Nanobody design against ribosomal protein bS6

The target was small ribosomal subunit protein bS6 from Spirochaetaceae.

Target sequence: MPMVICPQGGTMTRRYEAVCVLRPEEDAFTKGKEQVRSELTELGATFVKEHDMGLRTFAYPIKKLNQGHYFIFEVDMEPEKAHQTETALKHKEDLLRFLMVRQEA

Starting nanobody, numbered sequentially rather than by an antibody scheme: EVQLVESGGGVVQPGGSLRLSCAASGSPGALIYDYWYRQAAGIERELIATIGVFGSTNYVDSVKGRFTISRDNSENTMYLQMNSLRAEDTGLYYCAALSLIDLGLIDYWGQGTLVTVSS

Predicted structure:
């Protein structure tokens, strides 16, 4: 019985919303957004759309900030690489939160 | 406080159509996805359609081509247009939303609207 060998994970991508909460200052927002884009690119993301959701006020101050700039990259990416992106971006100063939210359905 | 309220369910013959609505009250935060789920008797709840904040859609195979999810942002309302209905589409239909509030993900759920497709 011949075993069909297919590359696992090499063609297996899922749609993600790469959800970013960035610092509200224009320069910090731009820098943080491009850092996220660079990391996603490095880890093999295919970019589909960008969604600038604007400044939003927090219910309570976070890191002495009253607002964050919410932004989403919509990407196709391997699940393992999506997880690596979260780890790689964990300590970026301009990025208050980063989440890879997989599209279900 | 956010509430999702479904409407538009009812009884319809096979081959018929229904349009479900999901109205959101309150401010749900930074919306990421809206969803439709359904649950038939004796079966676990099934995600059937997804729409992203700027309109990207996805469907499970069993409804693809027959159902269309859409959103009217001016009325803060999401819809599910259901065409070519079949007996197996009978069930309780729920809308749901995934939002980011501050730095956390929050799910909101409606209470459901009943769709019965009977021959």
């Amino acid at each position: 019985m011949p075993m069909v060998i297919c590359p696992q994970g090499g063609t297996m991508t899922r749609r993600y919303e790469a959800v970013c909460v960035l610092r509200p200052e224009e320069d910090a927002f731009t820098k943080g957004k491009e850092q996220v884009r660079s990391e996603l690119t490095e880890l093999g993301a295919t970019f589909v759309k960008e969604h600038d959701m604007g400044l939003r006020t927090f219910a309570y101050p976070i890191k002495k900030l009253n607002q964050g700039h919410y932004f989403i990259f919509e990407v196709d990416m391997e699940p393992e690489k999506a997880h690596q992106t979260e780890t790689a971006l964990k300590h970026k100063e301009d990025l208050l939160r980063f989440l890879m939210v997989r599209q279900e359905a | 406080e956010v509430q999702l309220v479904e409407s538009g369910g009812g009884v319809v013959q096979p081959g018929g159509s229904l349009r479900l609505s999901c109205a959101a009250s309150g401010s749900p935060g930074a919306l990421i996805y809206d969803y439709w789920y359904r649950q038939a008797a004796g079966i676990e709840r099934e995600l059937i359609a997804t729409i992203g904040v700027f309109g990207s859609t996805n469907y499970v195979d069993s409804v693809k081509g027959r159902f269309t999810i859409s959103r009217d942002n001016s009325e803060n309302t999401m819809y599910l247009q259901m065409n070519s209905l079949r007996a197996e589409d009978t069930g309780l239909y729920y809308c749901a939303a995934l939002s980011l509030i501050d730095l956390g993900l929050i799910d909101y759920w409606g209470q459901g609207t009943l769709v019965t497709v009977s021959s």

All structures and binding outcomes were predicted from models of the complex, and none was measured.

1. D102N, in the binder's CDR3, ranked far worse than the starting design. The aspartate had rested against target F58 and hydrogen bonded to the backbone of target A59, while its own backbone bonded to target Y70. The candidate could not be placed reliably on the target. Since asparagine is nearly the same size, the result suggested that the carboxylate itself mattered.

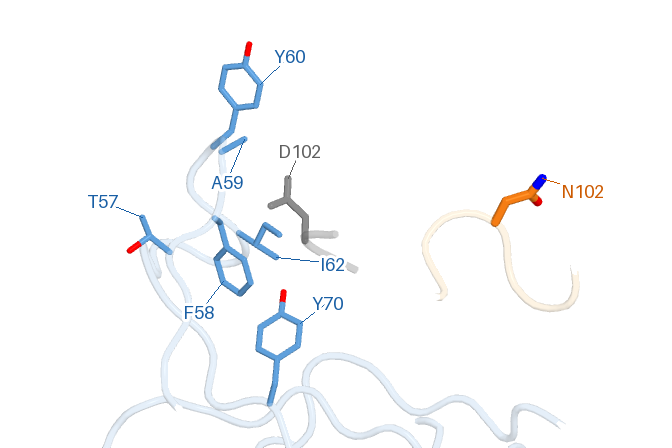
D102N overlaid on the earlier pose, with the old side chain in gray, the new one in orange, and target residues including F58, A59 and Y70 in blue. Each close-up shows one of several predicted models, with close polar atoms joined by dashes; the discussion ignores those that don't recur across predictions.

2. S56T, in CDR2, was predicted to be neutral. Serine had hydrogen bonded to target E74, whereas the branched threonine only grazed target K49 and Q103. Binder N58 gained a hydrogen bond to target Q103, which may have offset the loss. The starting design was retained.

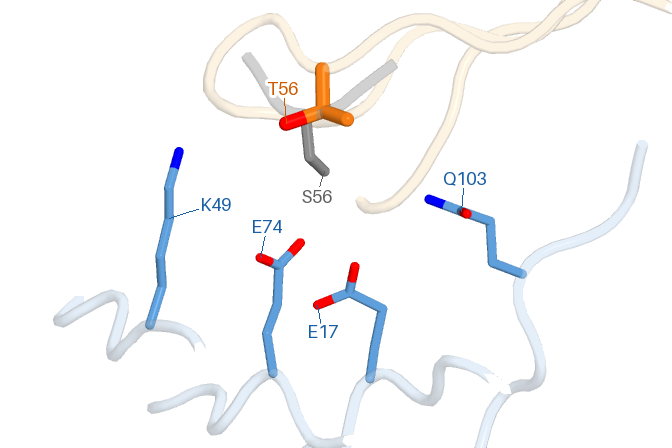
S56T beside target E17, K49, E74 and Q103.

3. F54Q, also in CDR2, was predicted to be strongly deleterious. The phenylalanine had lain against H51 on a target strand, and with glutamine the model found no convincing arrangement of the complex. A flexible polar amide was probably a poor replacement for the ring's broad nonpolar face.

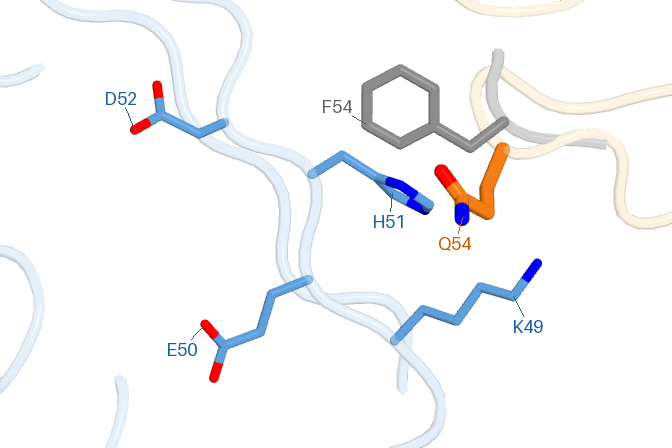
F54Q overlaid on the earlier pose, near target K49, E50, H51 and D52.

4. A30L, in CDR1, ranked better than the starting design and became the best design so far. Leucine met the same target residues as alanine, M53, R56 and Y70, and plausibly filled the space among them more completely. Elsewhere, binder Y33 gained contact with target R102 and a hydrogen bond to the backbone of target Q103, and binder F54 reached target E17. Part of the benefit may therefore have come from closer seating of the neighboring residues.

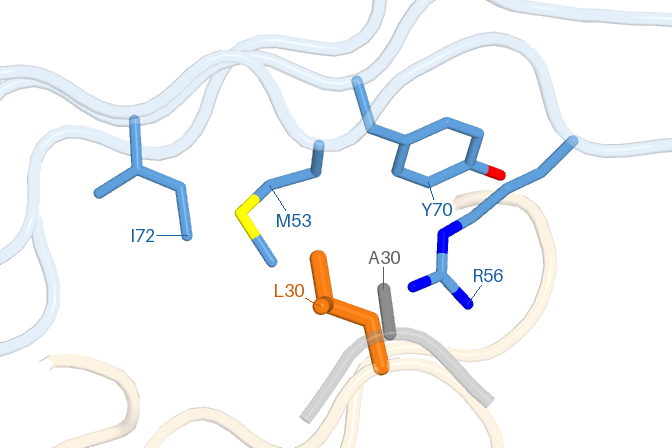
A30L among target M53, R56, Y70 and I72.

5. D102N, now made on the A30L design, scored below it. Asparagine kept the aspartate's interactions with target F58, A59 and Y70, added packing against A59, Y60 and I62, and bonded to the backbone of Y60. Binder N58 exchanged its hydrogen bond to the target A105 backbone for one to target Q103. These richer contacts did not explain the decline, which left the lost charge as a possible cause.

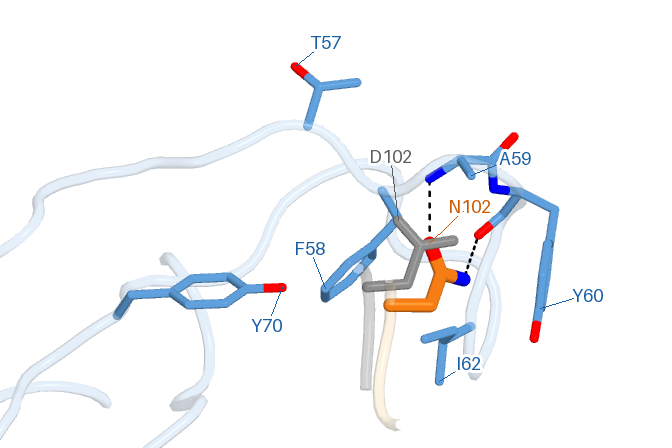
D102N beside target F58, A59, Y60, I62 and Y70.

6. Y33K, in CDR1, was predicted to weaken binding relative to the A30L design. Tyrosine had spread across target E17, V101, R102 and Q103, hydrogen bonding to E17 and the Q103 backbone. Lysine touched only Q103 and bonded to the R102 backbone, forming no salt bridge with E17 despite their opposite charges. Binder L30, I32 and L47 also lost contact with target Y70, E17 and A105, respectively, suggesting that the ring supported packing beyond its own site.

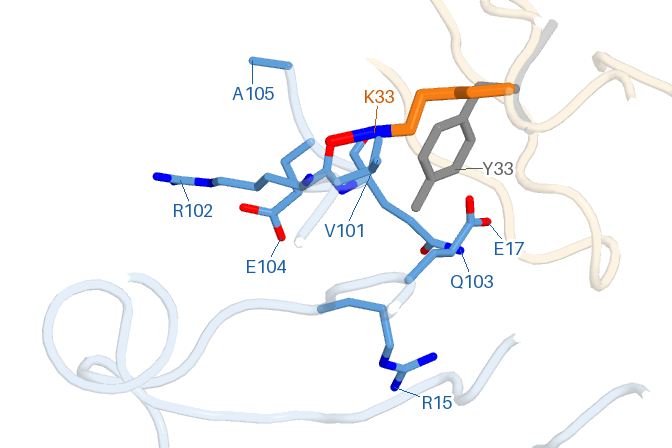
Y33K with target E17, V101, R102 and Q103.

7. The CDR2 candidate V53I ranked worse than the best design so far. In that design, valine only brushed target M53 and I72. The longer isoleucine packed against both, and binder L98 gained contact with target V101. However, binder I32 parted from target V101, binder Y33 from target R102, and binder N58 lost its bond to the target A105 backbone. The extra methyl group appeared to improve the local fit at the expense of other interactions.

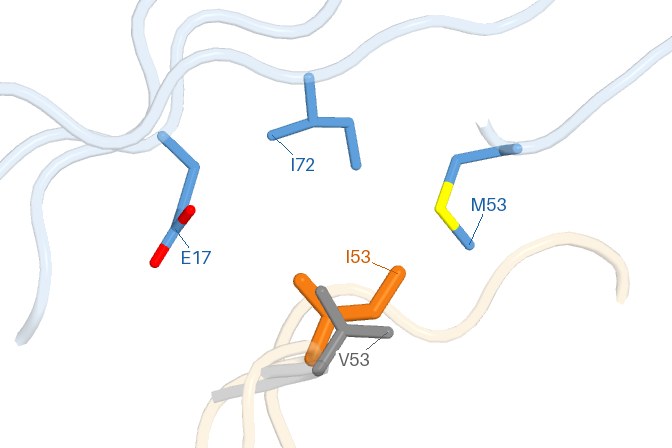
V53I near target E17, M53 and I72.

8. S56T scored about level with the A30L design and was not carried forward. Here serine had hydrogen bonded to both E74 and Q103 of the target, while threonine made only glancing contact with those residues and R15. Binder L30 also lost contact with target Y70. Together with the earlier S56T candidate, this implied that the serine's hydrogen bonds contributed little on balance.

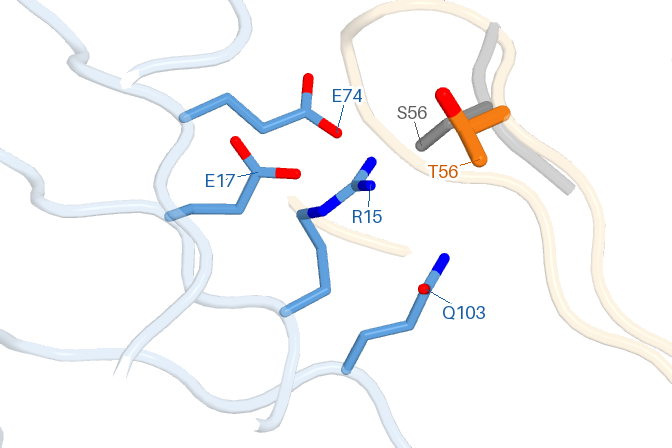
S56T beside target R15, E17, E74 and Q103.

9. I32V, in CDR1, scored far below the A30L design. Isoleucine had sat against E17, V19 and V101 on the target's strands, and the valine candidate yielded no dependable model of the complex. Valine keeps the branching and hydrophobicity but is one carbon shorter, so this site probably depended on the full reach of isoleucine.

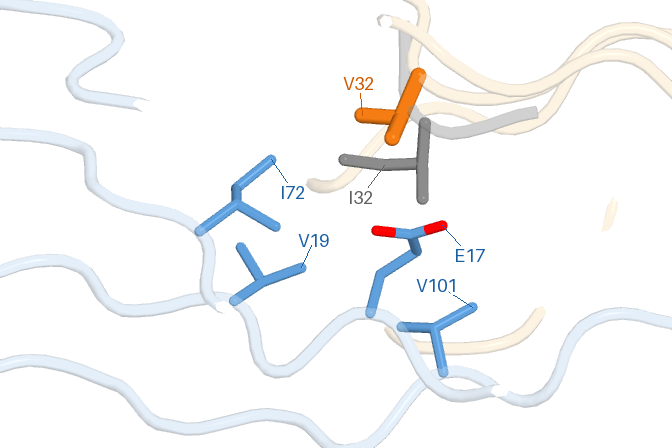
I32V overlaid on the earlier pose, with target E17, V19, I72 and V101.

10. D102F was predicted to weaken binding greatly compared with the best design so far. The aspartate had engaged target F58, the A59 backbone and Y70, but the phenylalanine candidate's placement was too uncertain to assign contacts. Although two of those neighbors were aromatic, a phenyl ring could offer neither the charge nor the side-chain hydrogen bond, and it may also have been too bulky for the space beside the target loop.

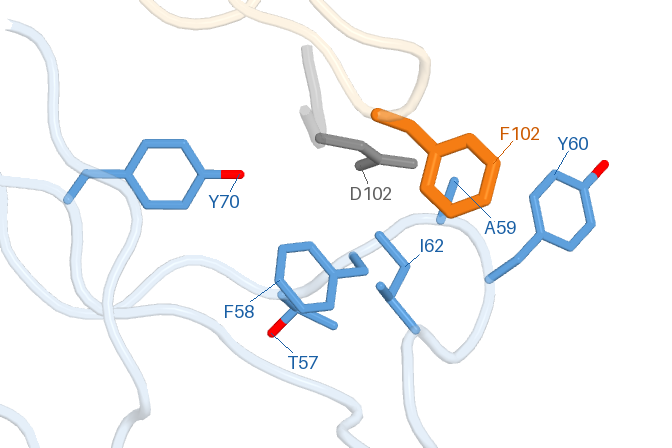
D102F overlaid on the earlier pose, beside target F58, A59, Y60, I62 and Y70.

11. N58G, in CDR2, was predicted to be beneficial and joined A30L in the best design so far. Asparagine had packed against the target's last residue, A105, and bonded to its backbone, whereas glycine scarcely reached target Q103 and A105. Binder T50 gave up its hydrogen bond to the target E104 backbone and settled against Q103. The contacts alone did not account for the gain. Removing the side chain may have let the target's tail lie more comfortably against the binder.

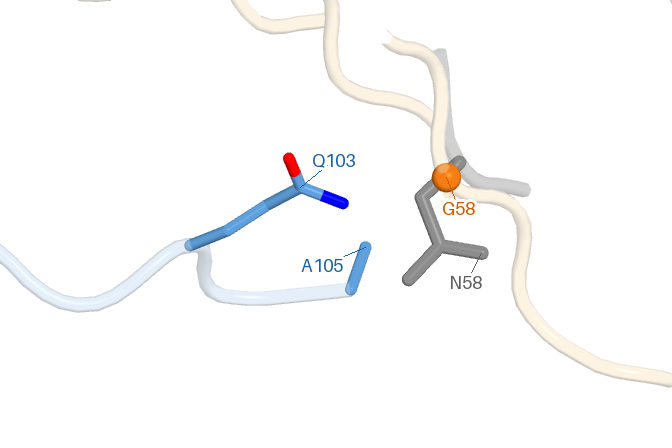
N58G near target Q103 and A105.

12. D102N, made on the design carrying A30L and N58G, ranked far worse than that design. Asparagine preserved the packing against target F58 and A59 and the hydrogen bonds to the A59 backbone and Y70, and it added contact with target Y60 and I62. Again, no lost contact explained the result. The consistent penalty across backgrounds pointed to the aspartate's charge or its strength as a hydrogen bond acceptor, although no salt bridge was seen.

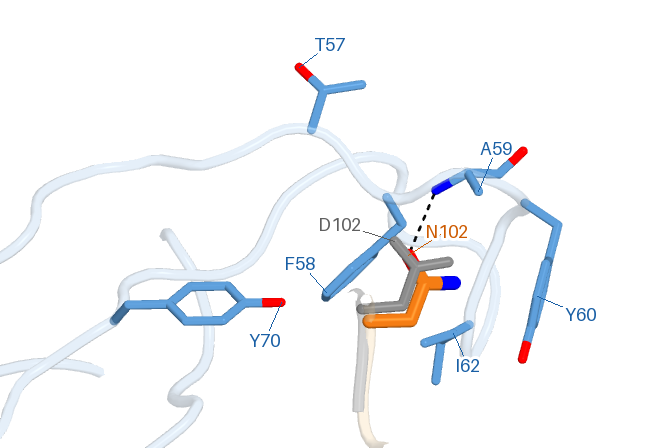
D102N with target F58, A59, Y60, I62 and Y70.

13. In CDR3, L100S was predicted to be highly deleterious relative to the best design so far. Leucine had leaned on target Y70, which binder L30 and D102 also contacted. With serine, no reliable binding mode emerged. The small polar side chain probably left part of that ring uncovered, disrupting a patch where CDR1 and CDR3 converged.

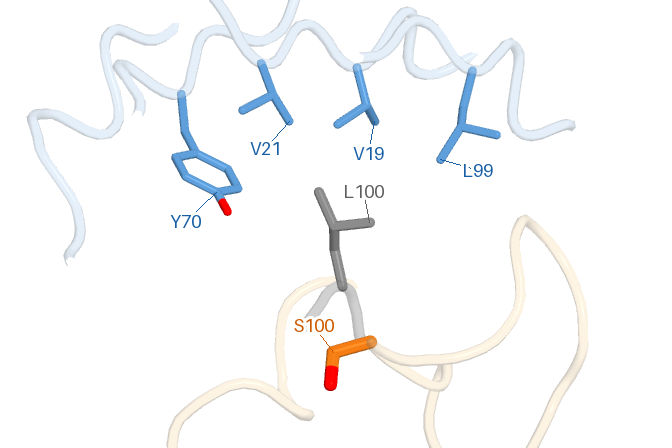
L100S overlaid on the earlier pose, near target V19, V21, Y70 and L99.

14. F54L scored far below the best design so far. Leucine touched the same target residues as phenylalanine, E17, H51, I72 and E74, but the binder shifted on the target. The backbone of binder G29 gained a hydrogen bond to target R56, and binder V53 met target I72. Meanwhile, binder I32 and Y33 both lost target E17, and Y33 also lost target R102. Taken with F54Q, this suggested that hydrophobicity alone was insufficient and that the flat ring helped set the binder's orientation.

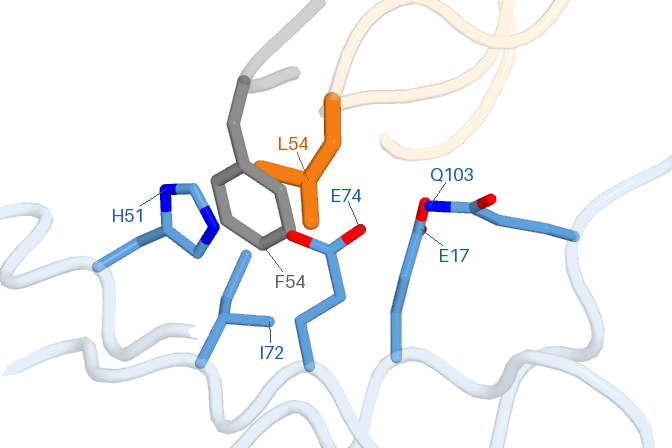
F54L among target E17, H51, I72 and E74.

15. Y33K, repeated with both retained substitutions present, was predicted to weaken binding sharply. Tyrosine had covered target E17, V101, R102 and Q103, while lysine again kept only contact with Q103 and formed a bond to the R102 backbone. Binder L30, I32 and T50 separated from target Y70, E17 and Q103, respectively. The tyrosine had made no hydrogen bonds in this background, so its value probably lay mainly in ring packing.

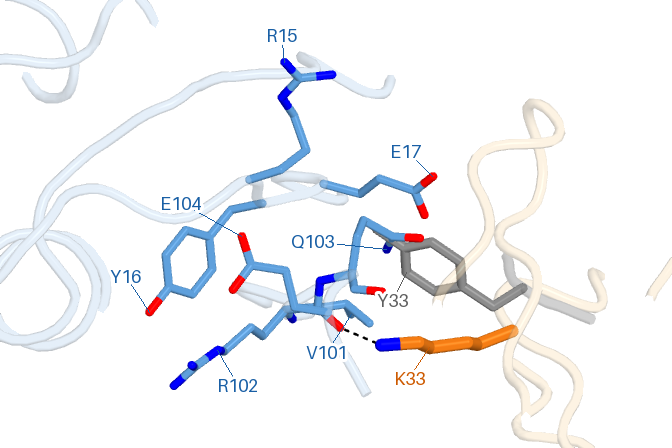
Y33K beside target E17, V101, R102 and Q103.

16. The CDR3 substitution L98N ranked far worse than the best design so far. Leucine had made only marginal contact with target V101, yet the asparagine candidate could not be positioned with any certainty. So slight a contact did not explain so large a loss. The leucine may instead have supported the shape of CDR3 or its packing against the rest of the nanobody.

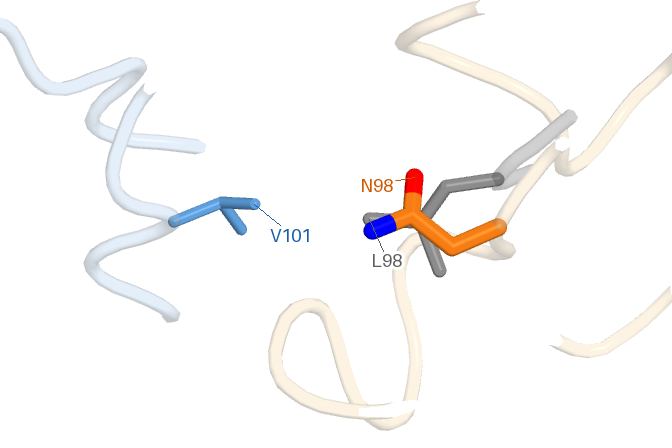
L98N overlaid on the earlier pose, near target V101.

The best design overall carried A30L and N58G. It ranked far better than the starting design, and its interface was predicted with moderate confidence.

Final sequence: EVQLVESGGGVVQPGGSLRLSCAASGSPGLLIYDYWYRQAAGIERELIATIGVFGSTGYVDSVKGRFTISRDNSENTMYLQMNSLRAEDTGLYYCAALSLIDLGLIDYWGQGTLVTVSS

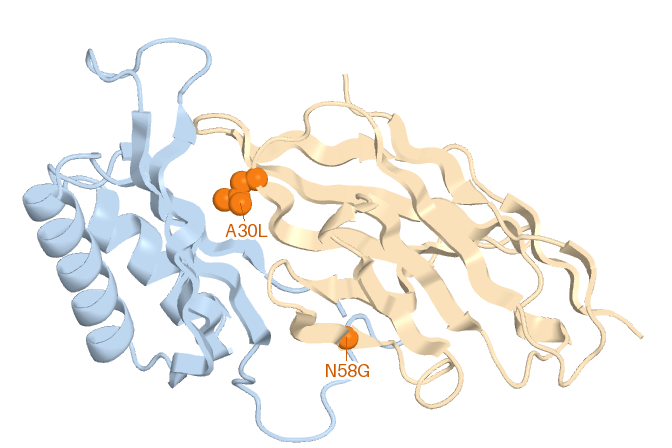
The final complex, with the target in pale blue, the binder in pale orange, and the A30L and N58G sites as orange spheres.

The predictions favored a binder that covered the target's strands with closely fitting nonpolar and aromatic side chains. Around target Y70, this meant leucine at binder position 100 and leucine rather than alanine at position 30, which also met target M53 and R56. Over target E17 and V101, it meant isoleucine at binder position 32 and tyrosine at 33, with phenylalanine at 54 against target E17, H51, I72 and E74. The main polar preference was aspartate at binder position 102, beside the target loop containing F58 and A59. Binder L103 and L105 extended the interface to target V21, I62, R97 and L99, and binder L47 and T50 met the target's tail, but these positions were never varied.

Where the binder's contact was light, the predictions favored glycine at 58, valine at 53 and leucine at 98, while position 56 accepted serine or threonine. They argued against replacing the rings at 33 and 54, shortening 32, enlarging 53, making 98 or 100 polar, or removing the carboxylate at 102. Added contacts were a poor guide by themselves: D102N could touch more of the target and still rank worse, while N58G gave up hydrogen bonds and ranked better.